Student: The target is a DUF4262 domain-containing protein from Alphaproteobacteria: MRTALDAPLEALDESDQDFVEKVRQYGWAFTSVPADEQGPGFRFTTGLWHSTGHAELILFSMKRDIVRDVFADLFRAAKAGNRLPTSESTDRAFANLPAYAFPVATRFYPEYLGRSRWFYGGDDFPCLQIVWPDRESRFPWQPGFNPEFADDQPDLSERGWKQEVSG

The starting design is a 66-residue minibinder: MELSLDERMERYRRKYEEWRQRRGYGGETIEDPLSEDELEARRESGDLSYRDKTASFIDLLLDRDQ

A model of the two together, with the target as the first chain:
Amino acid sequence: MRTALDAPLEALDESDQDFVEKVRQYGWAFTSVPADEQGPGFRFTTGLWHSTGHAELILFSMKRDIVRDVFADLFRAAKAGNRLPTSESTDRAFANLPAYAFPVATRFYPEYLGRSRWFYGGDDFPCLQIVWPDRESRFPWQPGFNPEFADDQPDLSERGWKQEVSG
Amino acid sequence: MELSLDERMERYRRKYEEWRQRRGYGGETIEDPLSEDELEARRESGDLSYRDKTASFIDLLLDRDQ
Repeated sequence: MRTALDAPLEALDESDQDFVEKVRQYGWAFTSVPADEQGPGFRFTTGLWHSTGHAELILFSMKRDIVRDVFADLFRAAKAGNRLPTSESTDRAFANLPAYAFPVATRFYPEYLGRSRWFYGGDDFPCLQIVWPDRESRFPWQPGFNPEFADDQPDLSERGWKQEVSG
Repeated sequence: MELSLDERMERYRRKYEEWRQRRGYGGETIEDPLSEDELEARRESGDLSYRDKTASFIDLLLDRDQ
């Protein structure tokens, strides 16, 4: 798989070289984007697909150190050959909370995954959105979901979360 | 496959720069994943830990001030 790791050094500016060096050293890195008027903040990986064959990850509205730990644990699991299940409840993302992971539709890649698109030279890489629940462990598509959290996670799935879960 | 690898990398370098300059994404931060030893040291210092019982309360994980 050819990536920004294969670019000649003279083709990379200093920031790009710093990023590439992180991926060489650790096998991955991640990017944090703050919340603004356009939407909630988010964090996403680059390098998981190249290093392990696991999809990249994106996660919204969660503290940096929490997300770093989640991504690091999932990277270690991926190196061992373990994959997040998709479109079903899983206990593999958070220690004490359920989560879902949904493939991100490629139409959302330009808006959210700029660093990863640069690294791979296109959109030919998979990405999963990790979706977290409300205080009662209800998810946004489920009846009774707490509206306080309604704007914290956009639906980036191809068919919508509810449809993806139904099969 | 109409574009060579070099042409694709250059095209996506420009797209990445445009992405960075868009409002809301110009404030991005490239994050260190940290080594396993560094991650363990942060957990042992009593900083954030998603494995504790308090991590079962979603509000403790959320980034409400960003």

Where do they meet?

Tutor: The binder's first helix lies against target Gly114, Arg115 and Trp118, and a short strand pairs with target Phe30 and Ser32. Its second helix sits by target Ala72 and Arg76, and a long loop runs past target Ile66, Asn96 and Trp132. All structures and outcomes here come from computation, not experiment.

Student: Each step builds on the best design so far, the parent sequence. Would T29R with K53A make the binder better?

Tutor: Probably, yes, and both are kept. Binder residue 29 makes a backbone hydrogen bond to target Ser32 as either threonine or arginine. In the long loop, Lys53 has no lasting contact and Ala53 only grazes the target, but nearby Tyr50 gains contact with target Val70. The smaller residue may help the loop settle, though either mutation could be responsible.

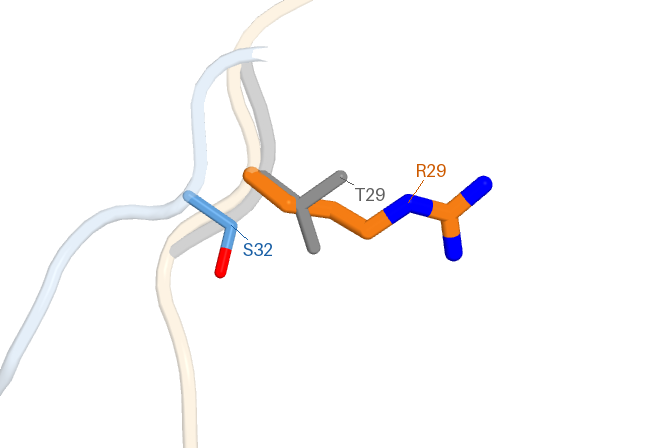
T29R beside target Ser32, with the old side chain gray, the new one orange and the target blue. Only one of the repeated predictions is pictured each time, with dashes for its possible hydrogen bonds; the description keeps to bonds found in a majority of the models.

Student: Does the L5D, L61Y variant bind more tightly than the parent sequence?

Tutor: No, predicted binding is essentially unchanged, so neither is kept. In the first helix, Asp5 touches target Arg2 as leucine does. In the loop, Tyr61 keeps the backbone bond to target Lys63 and contact with Ile66, but loses Met62. Both positions seem to allow some variation.

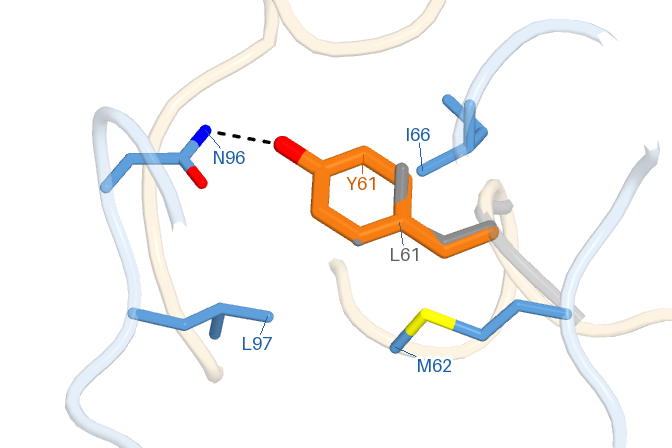
L61Y with target Met62, Ile66, Asn96 and Leu97.

Student: Determine whether binding rises after R29M, E31N and R51K.

Tutor: No, it is predicted to fall. The binder's Glu31 pairs with the backbone of target Phe30 and forms salt bridges with target Arg43 and Arg64. Shorter, neutral Asn31 loses these links, and Met29 loses the backbone bond to target Ser32. The strand appears to loosen, outweighing a new salt bridge from Lys51 to target Asp73.

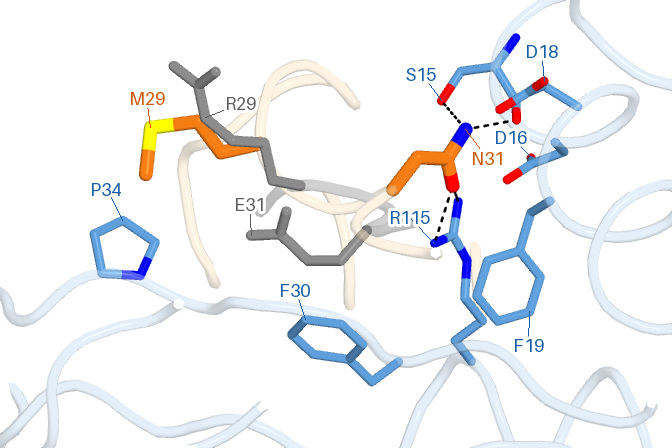
E31N and R29M with target residues including Asp18, Phe19 and Phe30.

Student: Would W19Y with R29T improve the binder?

Tutor: Probably not; it looks worse. Trp19, in the first helix, rests against target Val33, Phe44, Glu111, Tyr112 and Gly114. Tyrosine retains only the packing and hydrogen bond with Glu111, suggesting that its smaller ring underfills the site. Thr29 preserves the strand pairing, but this reversal may also contribute.

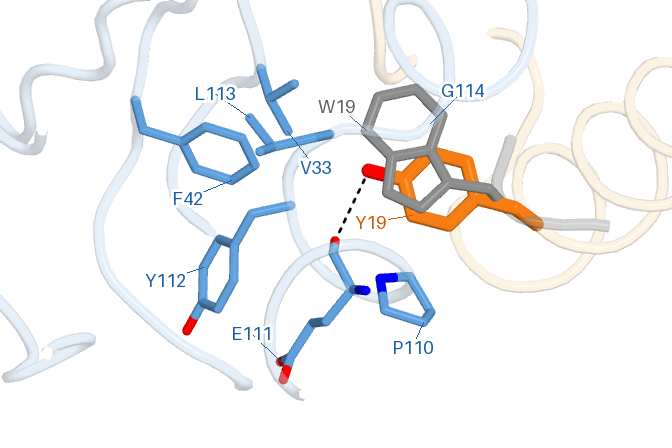
W19Y with target Val33, Glu111, Tyr112 and Gly114.

Student: Do R13M and L60Y give tighter binding than the parent sequence?

Tutor: No; modelled binding is weaker. In the first helix, Met13 still leans on target Trp118 but cannot replace arginine's salt bridge to target Asp16. The loop's backbone bond from residue 60 to target Lys63 survives, so the lost charge is the likelier cause.

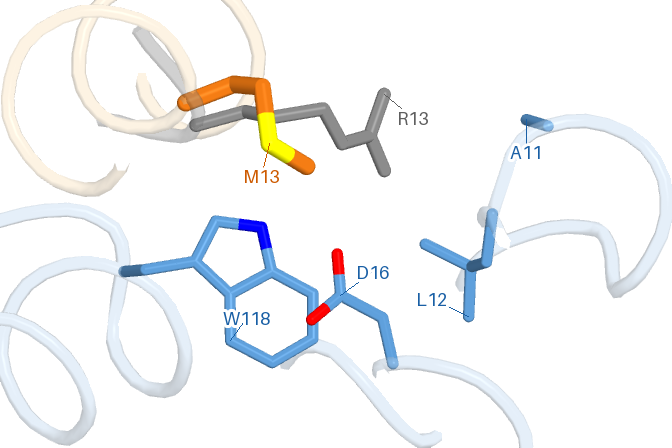
R13M with target Asp16 and Trp118.

Student: Does binding rise after M9L, E36V and Q66R?

Tutor: Yes, it is predicted to rise, and all three join the parent sequence. In the first helix, Leu9 keeps target Ala4 but loses Thr3. In the second, Val36 gives up glutamate's contact with target Arg76 and salt bridge to Lys79. Terminal residue 66 has no stable partner before or after. These contacts do not explain the gain.

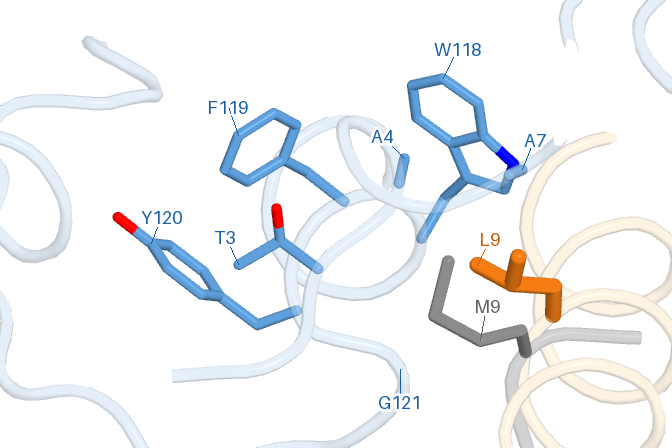
M9L with target Thr3, Ala4 and Trp118.

Student: Would R13Q with A53L make the binder better?

Tutor: Probably not; it looks worse. The binder's Arg13 bridges to target Asp13 and Asp16, whereas glutamine offers a hydrogen bond to target Trp118. Leu53, like alanine, only brushes the target. As with methionine, removing the positive charge beside an acidic patch seems costly.

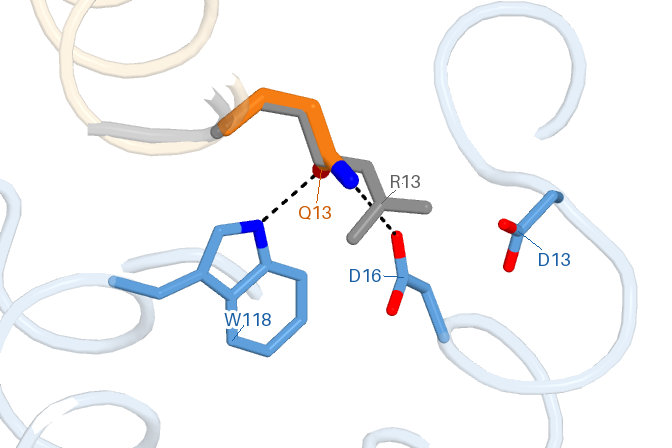
R13Q with target Asp13, Asp16 and Trp118.

Student: Does the Y12I, E28G, D32M variant hold the target more tightly?

Tutor: No; binding is expected to weaken. Tyr12, in the first helix, lies on target Arg117, Gly121 and Gly122, while isoleucine finds no lasting contact. Glycines leave backbone exposed, which may suit a flat ring. Flanking the binder's strand, Met32 replaces a salt bridge to target Lys22 with packing, and Gly28 exchanges contact with target Thr31 for a backbone bond to Arg115. Any of these could matter.

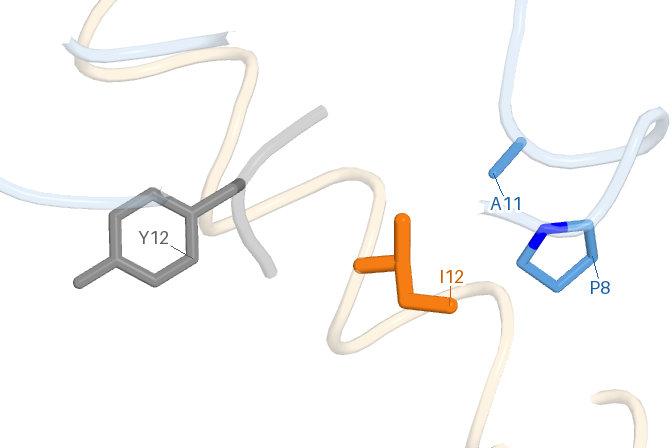
Y12I near target Pro8 and Ala11, with the old binder laid onto the new pose.

Student: Determine whether binding rises after Y12F and S49D.

Tutor: No, computed binding falls. Phe12 retains tyrosine's contacts. In the long loop, however, Ser49 hydrogen-bonds to target Asp69 and the backbone of Asp65, and Asp49 loses both partners. Placing a negative charge beside these acids is the more plausible problem.

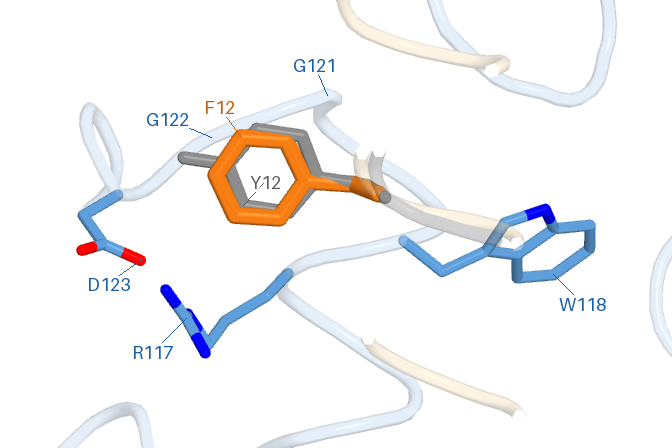
Y12F with target Arg117, Gly121 and Gly122.

Student: Would Y12L with R51Q be an improvement?

Tutor: Probably not; it looks worse. The binder's Leu12 touches target Trp118 and Gly121 but loses Arg117 and Gly122. In the loop, Gln51 keeps the backbone bond to target Asn96 without arginine's packing against Ala95. Reduced surface coverage at either position could account for the decline.

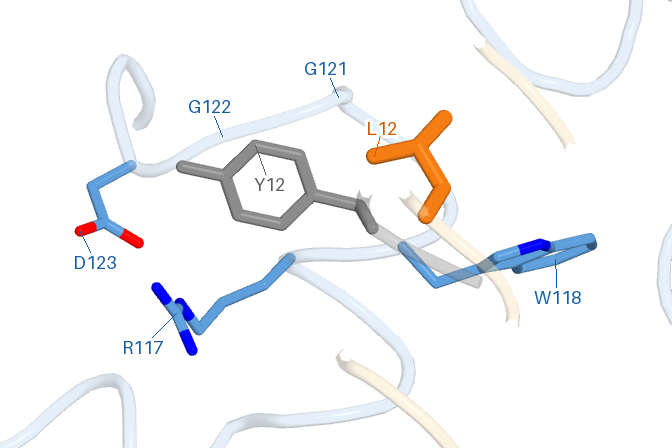
Y12L with target Arg117, Trp118, Gly121 and Gly122.

Student: Does the A55D, D63L variant bind more tightly than the parent sequence?

Tutor: No; predicted binding is weaker. Near the binder's end, Asp63 forms a salt bridge with target Arg43 and a backbone bond with Ser61, and leucine keeps neither. Asp55 loses alanine's contact with target Arg135, while binder Ile58 leaves target Leu97, Trp132 and Arg135. This suggests that the loop has lost an anchor.

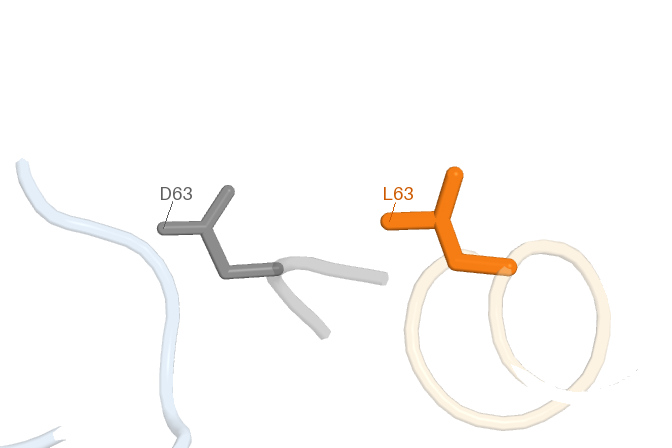
D63L with the old binder laid onto the new pose and no target residue close enough to draw.

Student: Does binding rise after Y12Q and Y50N?

Tutor: No, it is predicted to fall sharply. The loop's Tyr50 packs against target Asp69, Val70, Asp73 and Phe94, and hydrogen-bonds to Asp73. Asparagine manages only contact with Val70 and a backbone bond to Asp69. Gln12, like leucine, loses target Arg117 and Gly122. Removing both rings probably strips packing from separate patches.

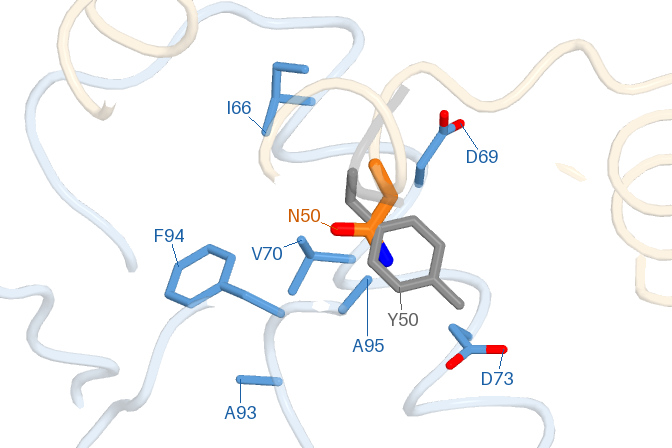
Y50N with target Asp69, Val70, Asp73 and Phe94.

Student: Would Y16W with R29T make the binder better?

Tutor: Probably not; it looks worse. In the first helix, Trp16 keeps target Gly114 and Arg115 but loses tyrosine's contact with Trp118 and hydrogen bond to Arg115. Binder Arg13 also loses its salt bridges, so the bulkier ring may disturb the helix's fit. Thr29 again keeps its backbone bond, but its effect cannot be separated.

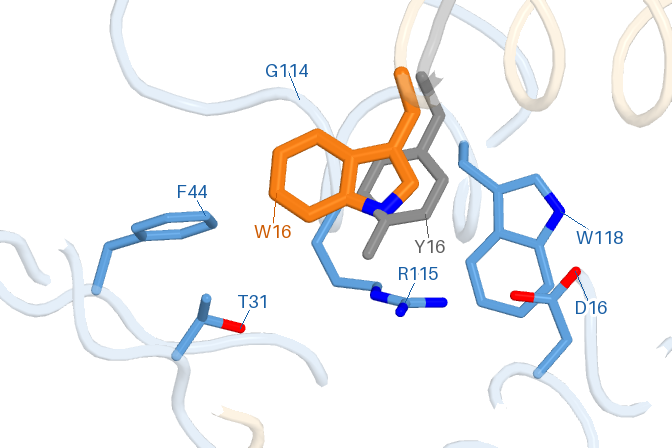
Y16W with target Gly114, Arg115 and Trp118.

Student: Do S35M, R51M and L61Y tighten binding?

Tutor: No; modelled binding is weaker. Among these loop residues, Met35 touches target Tyr26 as serine does, while Met51 loses target Ala95 and Tyr61 loses target Met62. Their backbone bonds remain. Because L61Y appears in an earlier neutral step and Gln51 also loses Ala95, position 51 is a reasonable suspect.

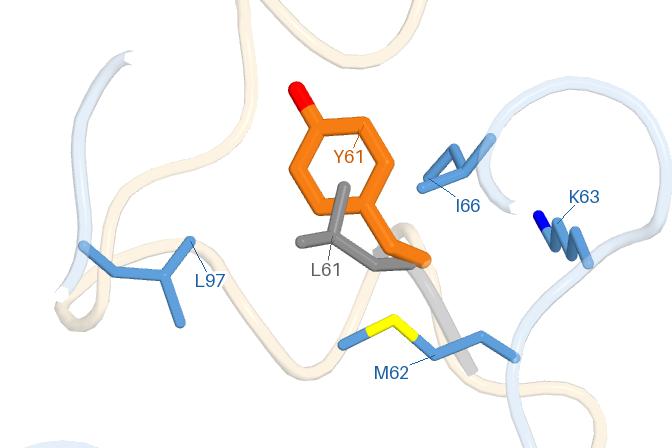
L61Y with target Met62, Lys63, Ile66 and Leu97.

Student: Determine whether binding rises after Y12F, I30S and A53E.

Tutor: No, predicted binding drops steeply. In the strand, Ile30 packs against target Phe19 and Lys22; serine hydrogen-bonds to Lys22 but abandons Phe19. Glu53 has no lasting contact, and binder Ile58 loses target Leu97 and Phe149. Since Phe12 retains its contacts, lost hydrophobic packing in the strand and loop is the likelier explanation.

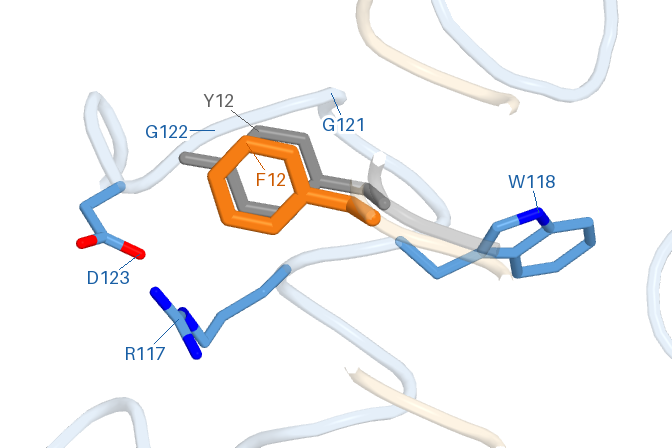
Y12F beside target Arg117, Trp118, Gly121 and Gly122.

Student: Would E28D with L62I make the binder better?

Tutor: Probably, yes, and both are kept. Just before the strand, Asp28 trades glutamate's contact with target Thr31 for a salt bridge to Arg115. Ile62 preserves leucine's packing against target Trp132 and Phe149. Binder Leu9 and Tyr12 also reach target Trp118, although Tyr16 loses that contact and its hydrogen bond to Arg115. The shorter acid may be better placed, but neither mutation is tested alone.

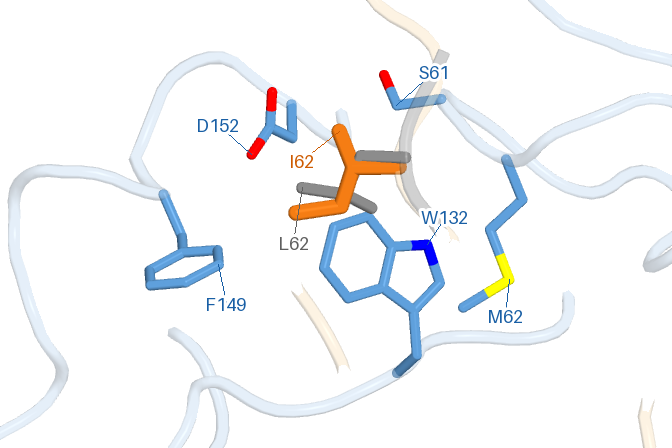
L62I with target Trp132 and Phe149.

Student: Which design is best overall?

Tutor: The one carrying M9L, E28D, T29R, E36V, K53A, L62I and Q66R, which is predicted to be far better than the start and has a confidently modelled interface: MELSLDERLERYRRKYEEWRQRRGYGGDRIEDPLSVDELEARRESGDLSYRDATASFIDLLIDRDR

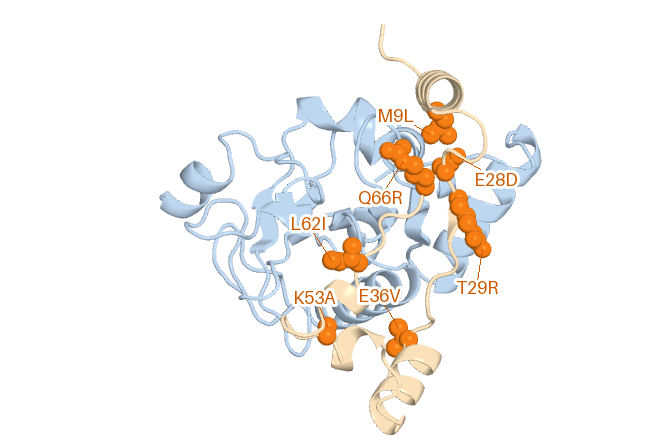
The final complex, with the target pale blue, the binder pale orange and side chains that differ from the start as orange spheres.

Student: What does this target want from a binder?

Tutor: Because the mutations come in groups, individual preferences are inferences. On the binder's first helix, the predictions favor an aromatic ring at 12 over the target's glycines, tyrosine at 16 and tryptophan at 19, with arginine at 13 near target Trp118 and the acidic patch. Around the paired strand, they favor hydrophobic Ile30 against target Phe19, and acids at 28, 31 and 32 facing the target's basic residues.

In the binder's long loop, they favor small, hydrogen-bonding Ser49, aromatic Tyr50, long Arg51, hydrophobic residues at 58 and 62, and Asp63 opposite target Arg43. They argue against shrinking the interface rings, enlarging Tyr16, neutralizing binder residues 13, 31 or 63, making position 30 polar, or adding acids at 49, 53 or 55.